The target is a DUF718 domain-containing protein from Alphaproteobacteria.

Target sequence: MMAAMNIVRMRVKPEREAEWLRFHRERDIGDFEGMTSLRVIRIGEHEYMVLGEWISMEALAATRPTMIAALDDFRDMLEELAEGGAVTDPRSGEVVIERLP

Starting nanobody, numbered sequentially along the chain: EVQLVESGGGLVQPGGSLRLSCAASDYTFSVYNMGWYRQAPGKGREFVAAIDTSGSTKYADSVKGRFTISRDNSKNTVYLQMNSLRAEDTAVYYCAATDPLLSPGPYWGQGTQVTVSS

Co-folded model of the target and the binder:
């Protein structure tokens, strides 16, 4: 069973940024069955990637309803990224090479 | 992978109405953002309407007030109600599904033809 990651880019409304960060800092990630880590990285002004690592692609896919519920809780804090109203820019995949010191 | 099948297209007179449906094969339908796009002969595919996982909607300016997108998660179906149709609405209409968490590119249906002519 190969580990998996999803990586979701978001741009946060400036006036809601502290609230958005607090949401991620305080939320209970125990509901994300099979998640092994969650990181939030800043990649630019008001722009972030949320990085999830999972025991498998199957675990990641099975948790989507829970992750959507979380997204819906903070959706109004996000800027639109594309025509049609998308607020997320995701990528996902299996970990095919892992190197640890 | 989700498969999408559009239906409800046809020939209609200007001023008429049609209701398009798009049935999805995936039991996790509720996690997809859904949309309708259209392509007229000799033109690129253009955005028509979208509905996200929260039920929030967006429309192209050319269809606002005339078209309504909706979804029924219990039937794995998205709809496009098209009223006050005009000749310029003639196109193949495509359903699109995007996963806001896993992949940027949409899954596309095969399309259904809508022809508005007198």
């Amino acid at each position: 069973m190969m580990a998996a990651m999803n990586i979701v880019r978001m741009r946060v409304k400036p006036e809601r940024e502290a609230e958005w960060l607090r949401f991620h800092r305080e939320r209970d990630i125990g509901d994300f069955e099979g998640m092994t880590s969650l990181r939030v990285i800043r990649i630019g002004e008001h722009e972030y990637m949320v990085l999830g690592e999972w025991i498998s692609m199957e675990a990641l896919a099975a948790t989507r309803p829970t992750m959507i519920a979380a997204l819906d809780d903070f959706r109004d804090m996000l800027e639109e990224l594309a025509e049609g109203g998308a607020v997320t820019d995701p990528r996902s995949g299996e970990v095919v090479i892992e190197r640890l010191p | 992978e989700v498969q999408l099948v559009e239906s409800g297209g046809g020939l209609v007179q200007p001023g008429g109405s049609l209701r398009l449906s798009c049935a999805a094969s995936d039991y996790t339908f509720s996690v997809y953002n859904m949309g309708w796009y259209r392509q007229a002969p000799g033109k690129g595919r253009e955005f028509v309407a979208a509905i996200d996982t929260s039920g929030s909607t967006k429309y192209a300016d050319s269809v606002k007030g005339r078209f309504t997108i909706s979804r029924d998660n219990s039937k794995n179906t998205v709809y496009l109600q098209m009223n006050s149709l005009r000749a310029e609405d003639t196109a193949v209409y495509y359903c699109a599904a995007t996963d806001p968490l896993l992949s940027p590119g949409p899954y596309w249906g095969q399309g259904t033809q809508v022809t508005v002519s007198s």

All structures and outcomes here are computed, so every verdict on binding is a prediction rather than a measurement.

## Glutamine at 99

What happens if we change D to Q at position 99, in the nanobody's CDR3 loop? Predicted binding is far weaker than for the starting design, which is our template, the best design so far. D99 forms a salt bridge with the target's R64, whereas the variant cannot be placed on the target with confidence. Glutamine is polar but neutral, so the missing charge is a likely cause.

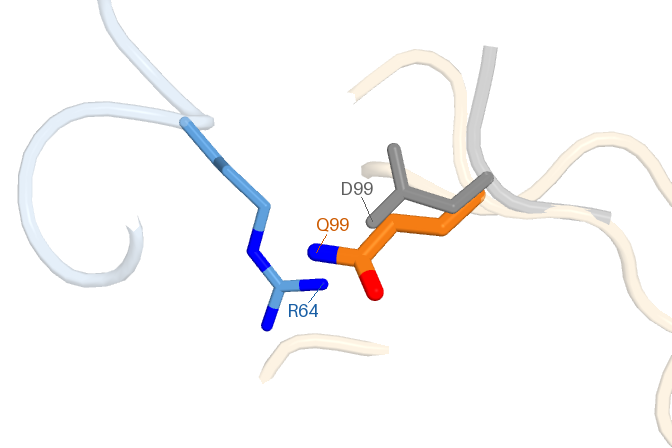
D to Q at position 99, overlaid on the template's pose near R64, with the old side chain gray, the new one orange and target residues blue. Dashes in these pictures mark polar contacts in a single prediction; the discussion ignores those that don't recur across predictions.

## Phenylalanine at 54

How does S to F at position 54, in CDR2, fare? The variant is predicted to bind worse. S54 only grazes the target's D72 and R75, while phenylalanine rests against both and against I68. The extra contact does not pay off, perhaps because a greasy ring shields charged groups from water.

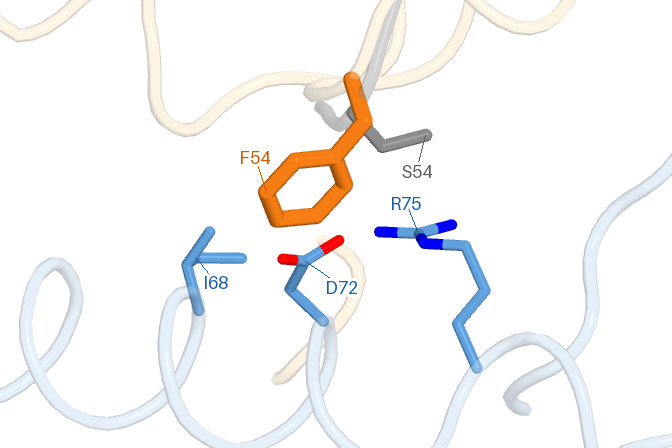
S to F at position 54, with the target's I68, D72 and R75.

## Tyrosine at 53

What about T to Y at position 53, next door? This substitution is predicted to weaken binding. T53 lies against the target's I68 and hydrogen bonds to D72 and R75. Tyrosine adds contact with L71 but loses the bond to R75. The binder's V31 and P100 also lose contact with the target's P65 and I68, respectively, suggesting that the ring disturbs the surrounding fit.

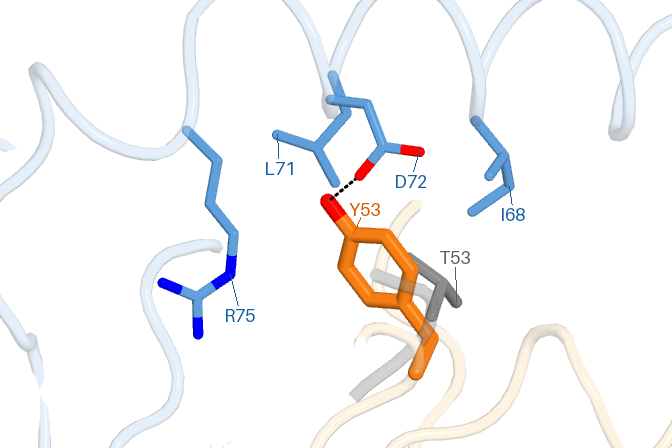
T to Y at position 53, with the target's I68, L71, D72 and R75.

## Serine at 50

Does A to S at position 50, also in CDR2, make a difference? Predicted binding is about the same, so the template keeps alanine. A50 hardly reaches the target's G84, while serine hydrogen bonds to that residue's backbone. The new bond may merely replace one that the hydroxyl would make with water.

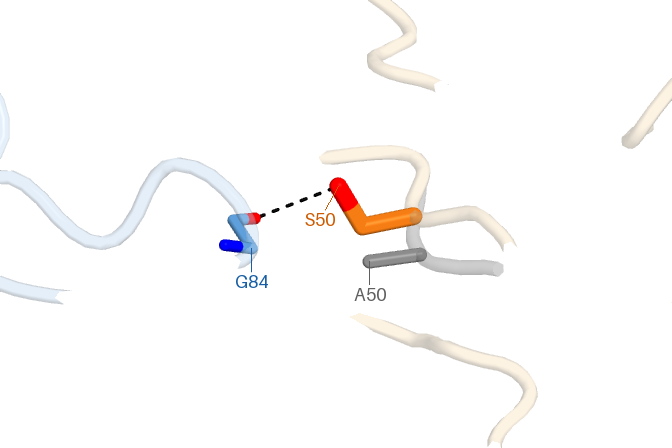
A to S at position 50, with the target's G84.

## Lysine at 101

What does L to K at position 101 do in CDR3? The variant is much less likely to bind, by the model. L101 nestles against M67 and I68 on a target helix, and with lysine no reliable pose emerges. Pressing a charge against these nonpolar side chains is probably costly.

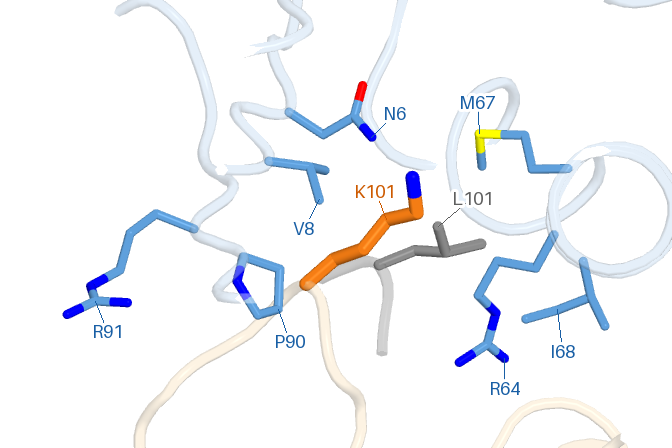
L to K at position 101, overlaid on the template's pose, with target residues including R64, M67 and I68.

## Phenylalanine at 100

How about P to F at position 100? Predicted binding is much weaker. P100 touches the target's I68 and hydrogen bonds through its backbone to T88, but the variant has no dependable placement. Proline restricts the backbone and may hold CDR3 in shape, or the larger ring may simply not fit.

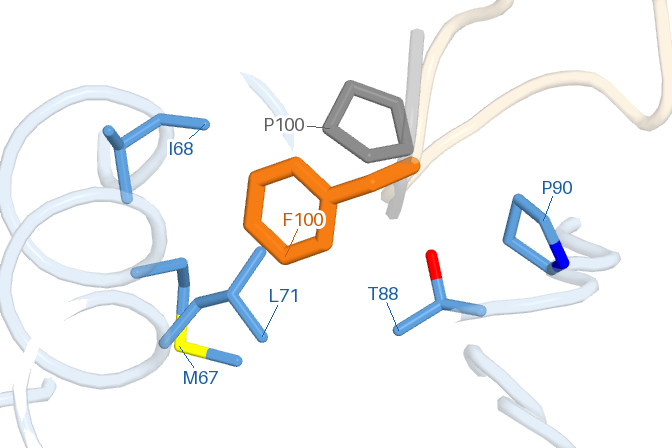
P to F at position 100, with target residues including I68, L71 and T88.

## Isoleucine at 101

What comes of L to I at position 101? Predicted binding is essentially unchanged, and leucine stays. Isoleucine meets the same target residues, M67 and I68. Taken with the lysine result, this suggests that hydrophobic character matters more here than exact branching.

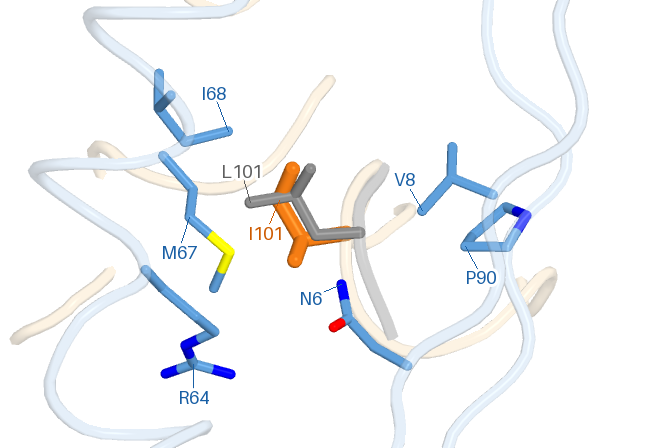
L to I at position 101, with target residues including M67 and I68.

## Phenylalanine at 99

How does D to F at position 99 turn out? The variant is expected to be a far weaker binder. An aromatic ring cannot reproduce aspartate's salt bridge to the target's R64, and the model finds no convincing pose. Both substitutions here remove the negative charge, which supports its importance.

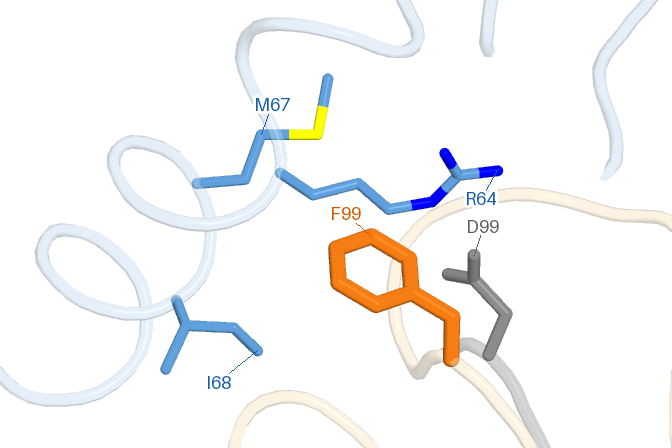
D to F at position 99, with the target's R64, M67 and I68.

## Arginine at 52

What if we change D to R at position 52, in CDR2? This is predicted to weaken binding sharply. D52 lies against the target's R75 and forms a salt bridge with it, while the variant's pose is uncertain. Reversing the charge probably turns that attraction into repulsion.

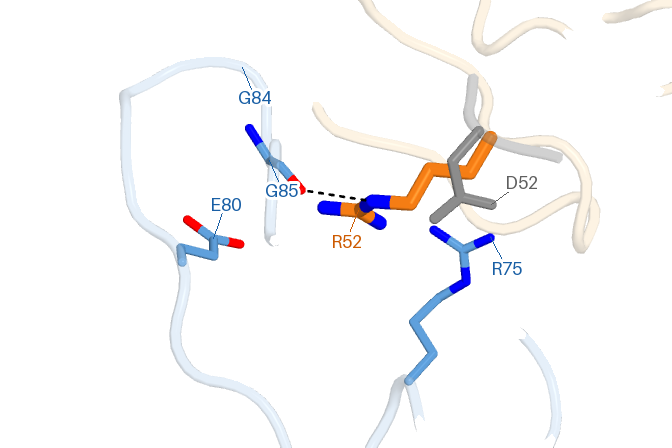
D to R at position 52, with the target's R75, E80, G84 and G85.

## Glutamate at 102

What is the effect of L to E at position 102, in CDR3? The variant is predicted to bind far worse. L102 fits against the target's L60, R64 and S92, and its backbone hydrogen bonds with S92. Glutamate yields no trustworthy pose. Even with an arginine nearby, this site seems to need a nonpolar side chain.

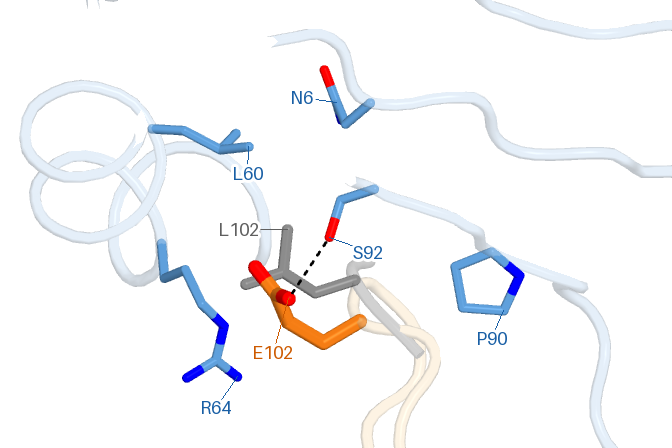
L to E at position 102, with target residues including L60, R64 and S92.

## Glycine at 32

Does Y to G at position 32, in CDR1, change things? Predicted binding is far weaker. Y32 only brushes the target's R64, yet without its side chain the model cannot settle on a pose. So little contact does not explain the result. Tyrosine may support the nanobody's own loops, which flexible glycine could loosen.

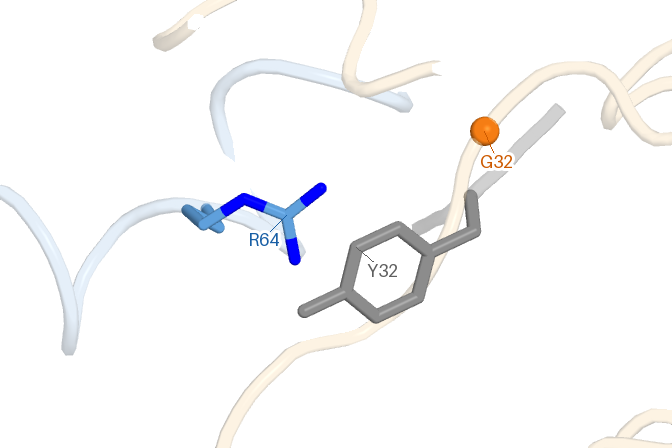
Y to G at position 32, with the target's R64.

## Glutamate at 33

How does N to E at position 33, also in CDR1, fare? The variant is predicted to bind better and becomes the template. N33 has no consistent contact with the target, whereas glutamate forms a salt bridge with R75. The backbone of the binder's L101 also gains a hydrogen bond to the target's N6. The new charge pair is the likeliest source of the gain.

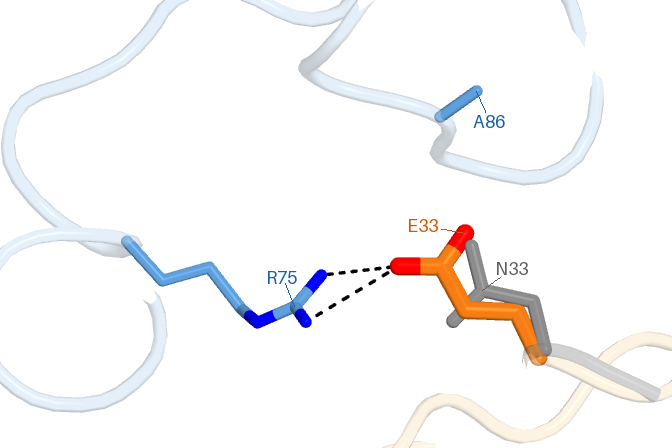
N to E at position 33, with the target's R75 and A86.

## Phenylalanine at 52

With E33 in place, what does D to F at position 52 do? It is predicted to strengthen binding, and the template now carries both E33 and F52. Aspartate's salt bridge to the target's R75 disappears, but the ring lies against R75 and G85. The binder's S54 gains contact and a backbone hydrogen bond with the target's D72, while the binder's K58 trades contact with G84 for a bond to the backbone of E83.

Since E33 already pairs with R75, position 52 may be more useful for packing than for a second negative charge. Phenylalanine is untested without E33.

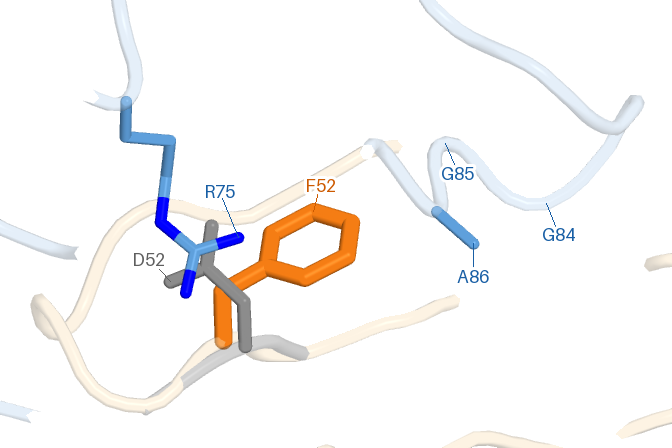
D to F at position 52, with the target's R75, G84, G85 and A86.

## Asparagine at 104

What about P to N at position 104, in CDR3? The variant is less likely to bind, by the model. P104 rests on the target's R91, whereas asparagine only skims P90 and R91. Losing that snug contact, and perhaps proline's stiffness, could account for the drop.

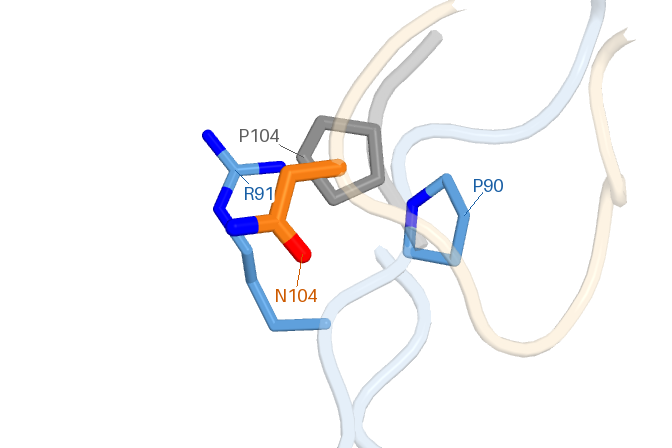
P to N at position 104, with the target's P90 and R91.

## Glutamate at 52

How does F to E at position 52 compare? Predicted binding is much weaker. Glutamate forms a salt bridge with the target's R75 but gives up the ring's contact with G85. The binder's K58 now touches G85, but loses its bond to the target's E83, and the binder's S54 loses its hold on D72. Alongside E33, another acid seems a poor trade for the ring, possibly because like charges crowd together.

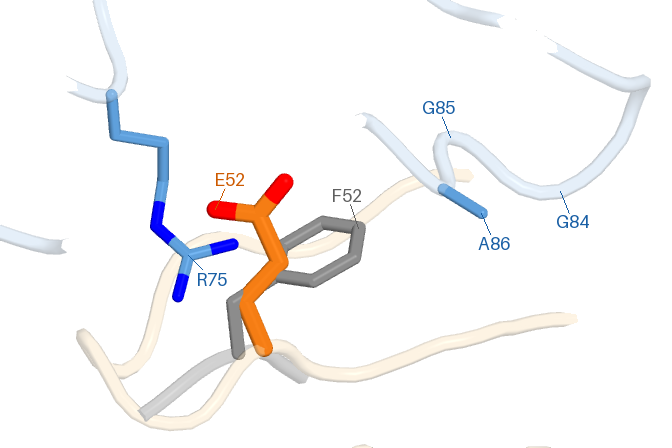
F to E at position 52, with the target's R75, G84, G85 and A86.

## Isoleucine at 54

What follows from S to I at position 54? The variant is expected to be a weaker binder. Isoleucine still touches the target's D72 but loses serine's backbone hydrogen bond to it, and the binder's K58 loses its bond to the target's E83. As with phenylalanine, a bulky nonpolar group appears ill suited to this charged patch.

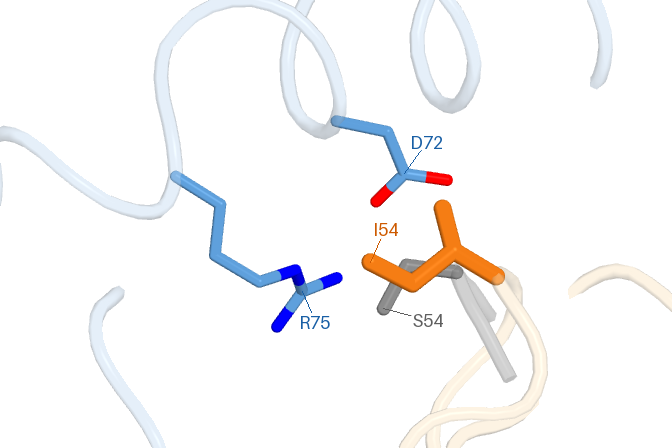
S to I at position 54, with the target's D72 and R75.

## Aspartate at 54

And S to D at position 54? The variant is predicted to bind about as well as the template, which keeps serine. Aspartate preserves the contact and backbone hydrogen bond with the target's D72 and adds a salt bridge to R75. It also puts a negative charge near D72, so attraction and repulsion may cancel.

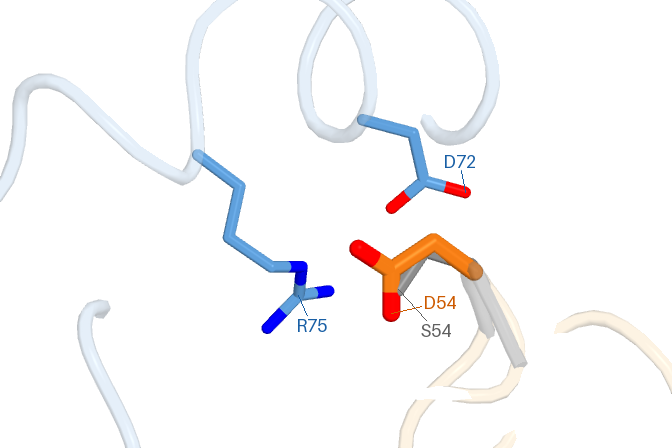
S to D at position 54, with the target's D72 and R75.

## Aspartate at 105

What does G to D at position 105 bring to CDR3? Predicted binding is stronger, and D105 joins the template. Neither residue makes steady contact with the target, and the binder's K58 loses its bond to the backbone of E83, so contacts do not explain the gain. Replacing glycine might steady the loop, but that is a guess.

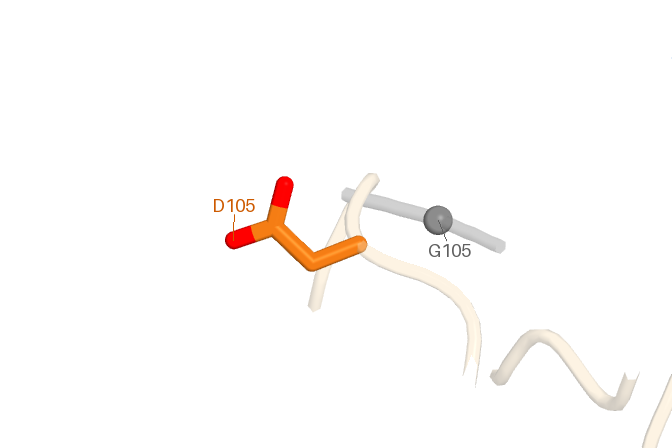
G to D at position 105, with no target residue close enough to be drawn.

## Lysine at 53

How does T to K at position 53 fare? This substitution is predicted to weaken binding greatly. Lysine keeps the contact with the target's I68 but loses threonine's hydrogen bonds to D72 and R75, and the binder's S54 no longer presses against D72. Like tyrosine, it may be too large here, and its charge may also repel R75.

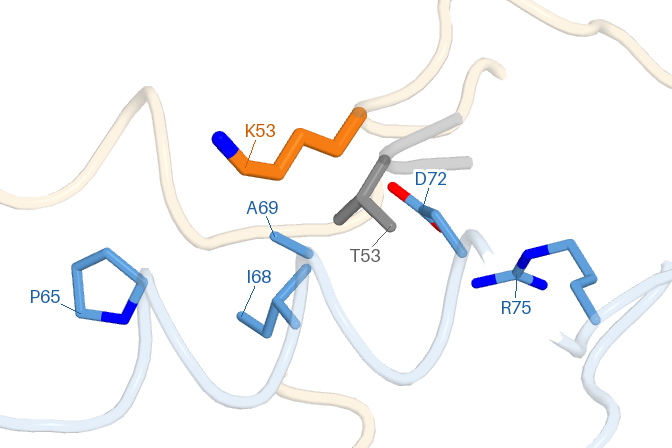
T to K at position 53, with target residues including I68, D72 and R75.

## What the predictions favor

The best design carries N to E at position 33, D to F at position 52 and G to D at position 105. It is predicted to bind far better than the starting nanobody, with a confidently modelled interface.

Its sequence is: EVQLVESGGGLVQPGGSLRLSCAASDYTFSVYEMGWYRQAPGKGREFVAAIFTSGSTKYADSVKGRFTISRDNSKNTVYLQMNSLRAEDTAVYYCAATDPLLSPDPYWGQGTQVTVSS

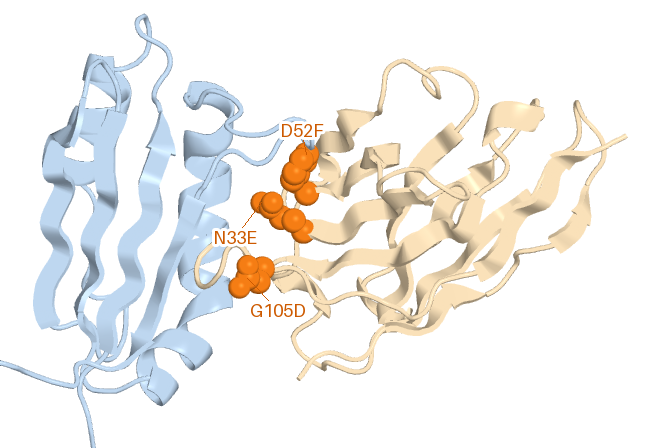
The whole final complex, with the target pale blue, the binder pale orange and the side chains that differ from the start as orange spheres.

The predictions favor an acidic partner for each of two target arginines: D99 for R64 and E33 for R75. With E33 present, position 52 does better with an aromatic ring against R75 and G85 than with another acid. Position 53 favors small, hydrogen-bonding threonine, and position 54 a small polar residue such as serine or aspartate.

In CDR3, the model favors leucine or isoleucine at 101 against the target's M67 and I68, leucine at 102 against L60, R64 and S92, and prolines at 100 and 104. The binder's Y32 and D105 are favored too, despite little or no target contact. Its T28, V31, F47 and K58 also meet the target, but their preferences are untested.

The predictions argue against charges at 101 and 102, positive side chains facing R75, bulk at 53 and 54, and losing the acid at 99 or the ring at 32. An added hydrogen bond or salt bridge does not by itself guarantee stronger predicted binding.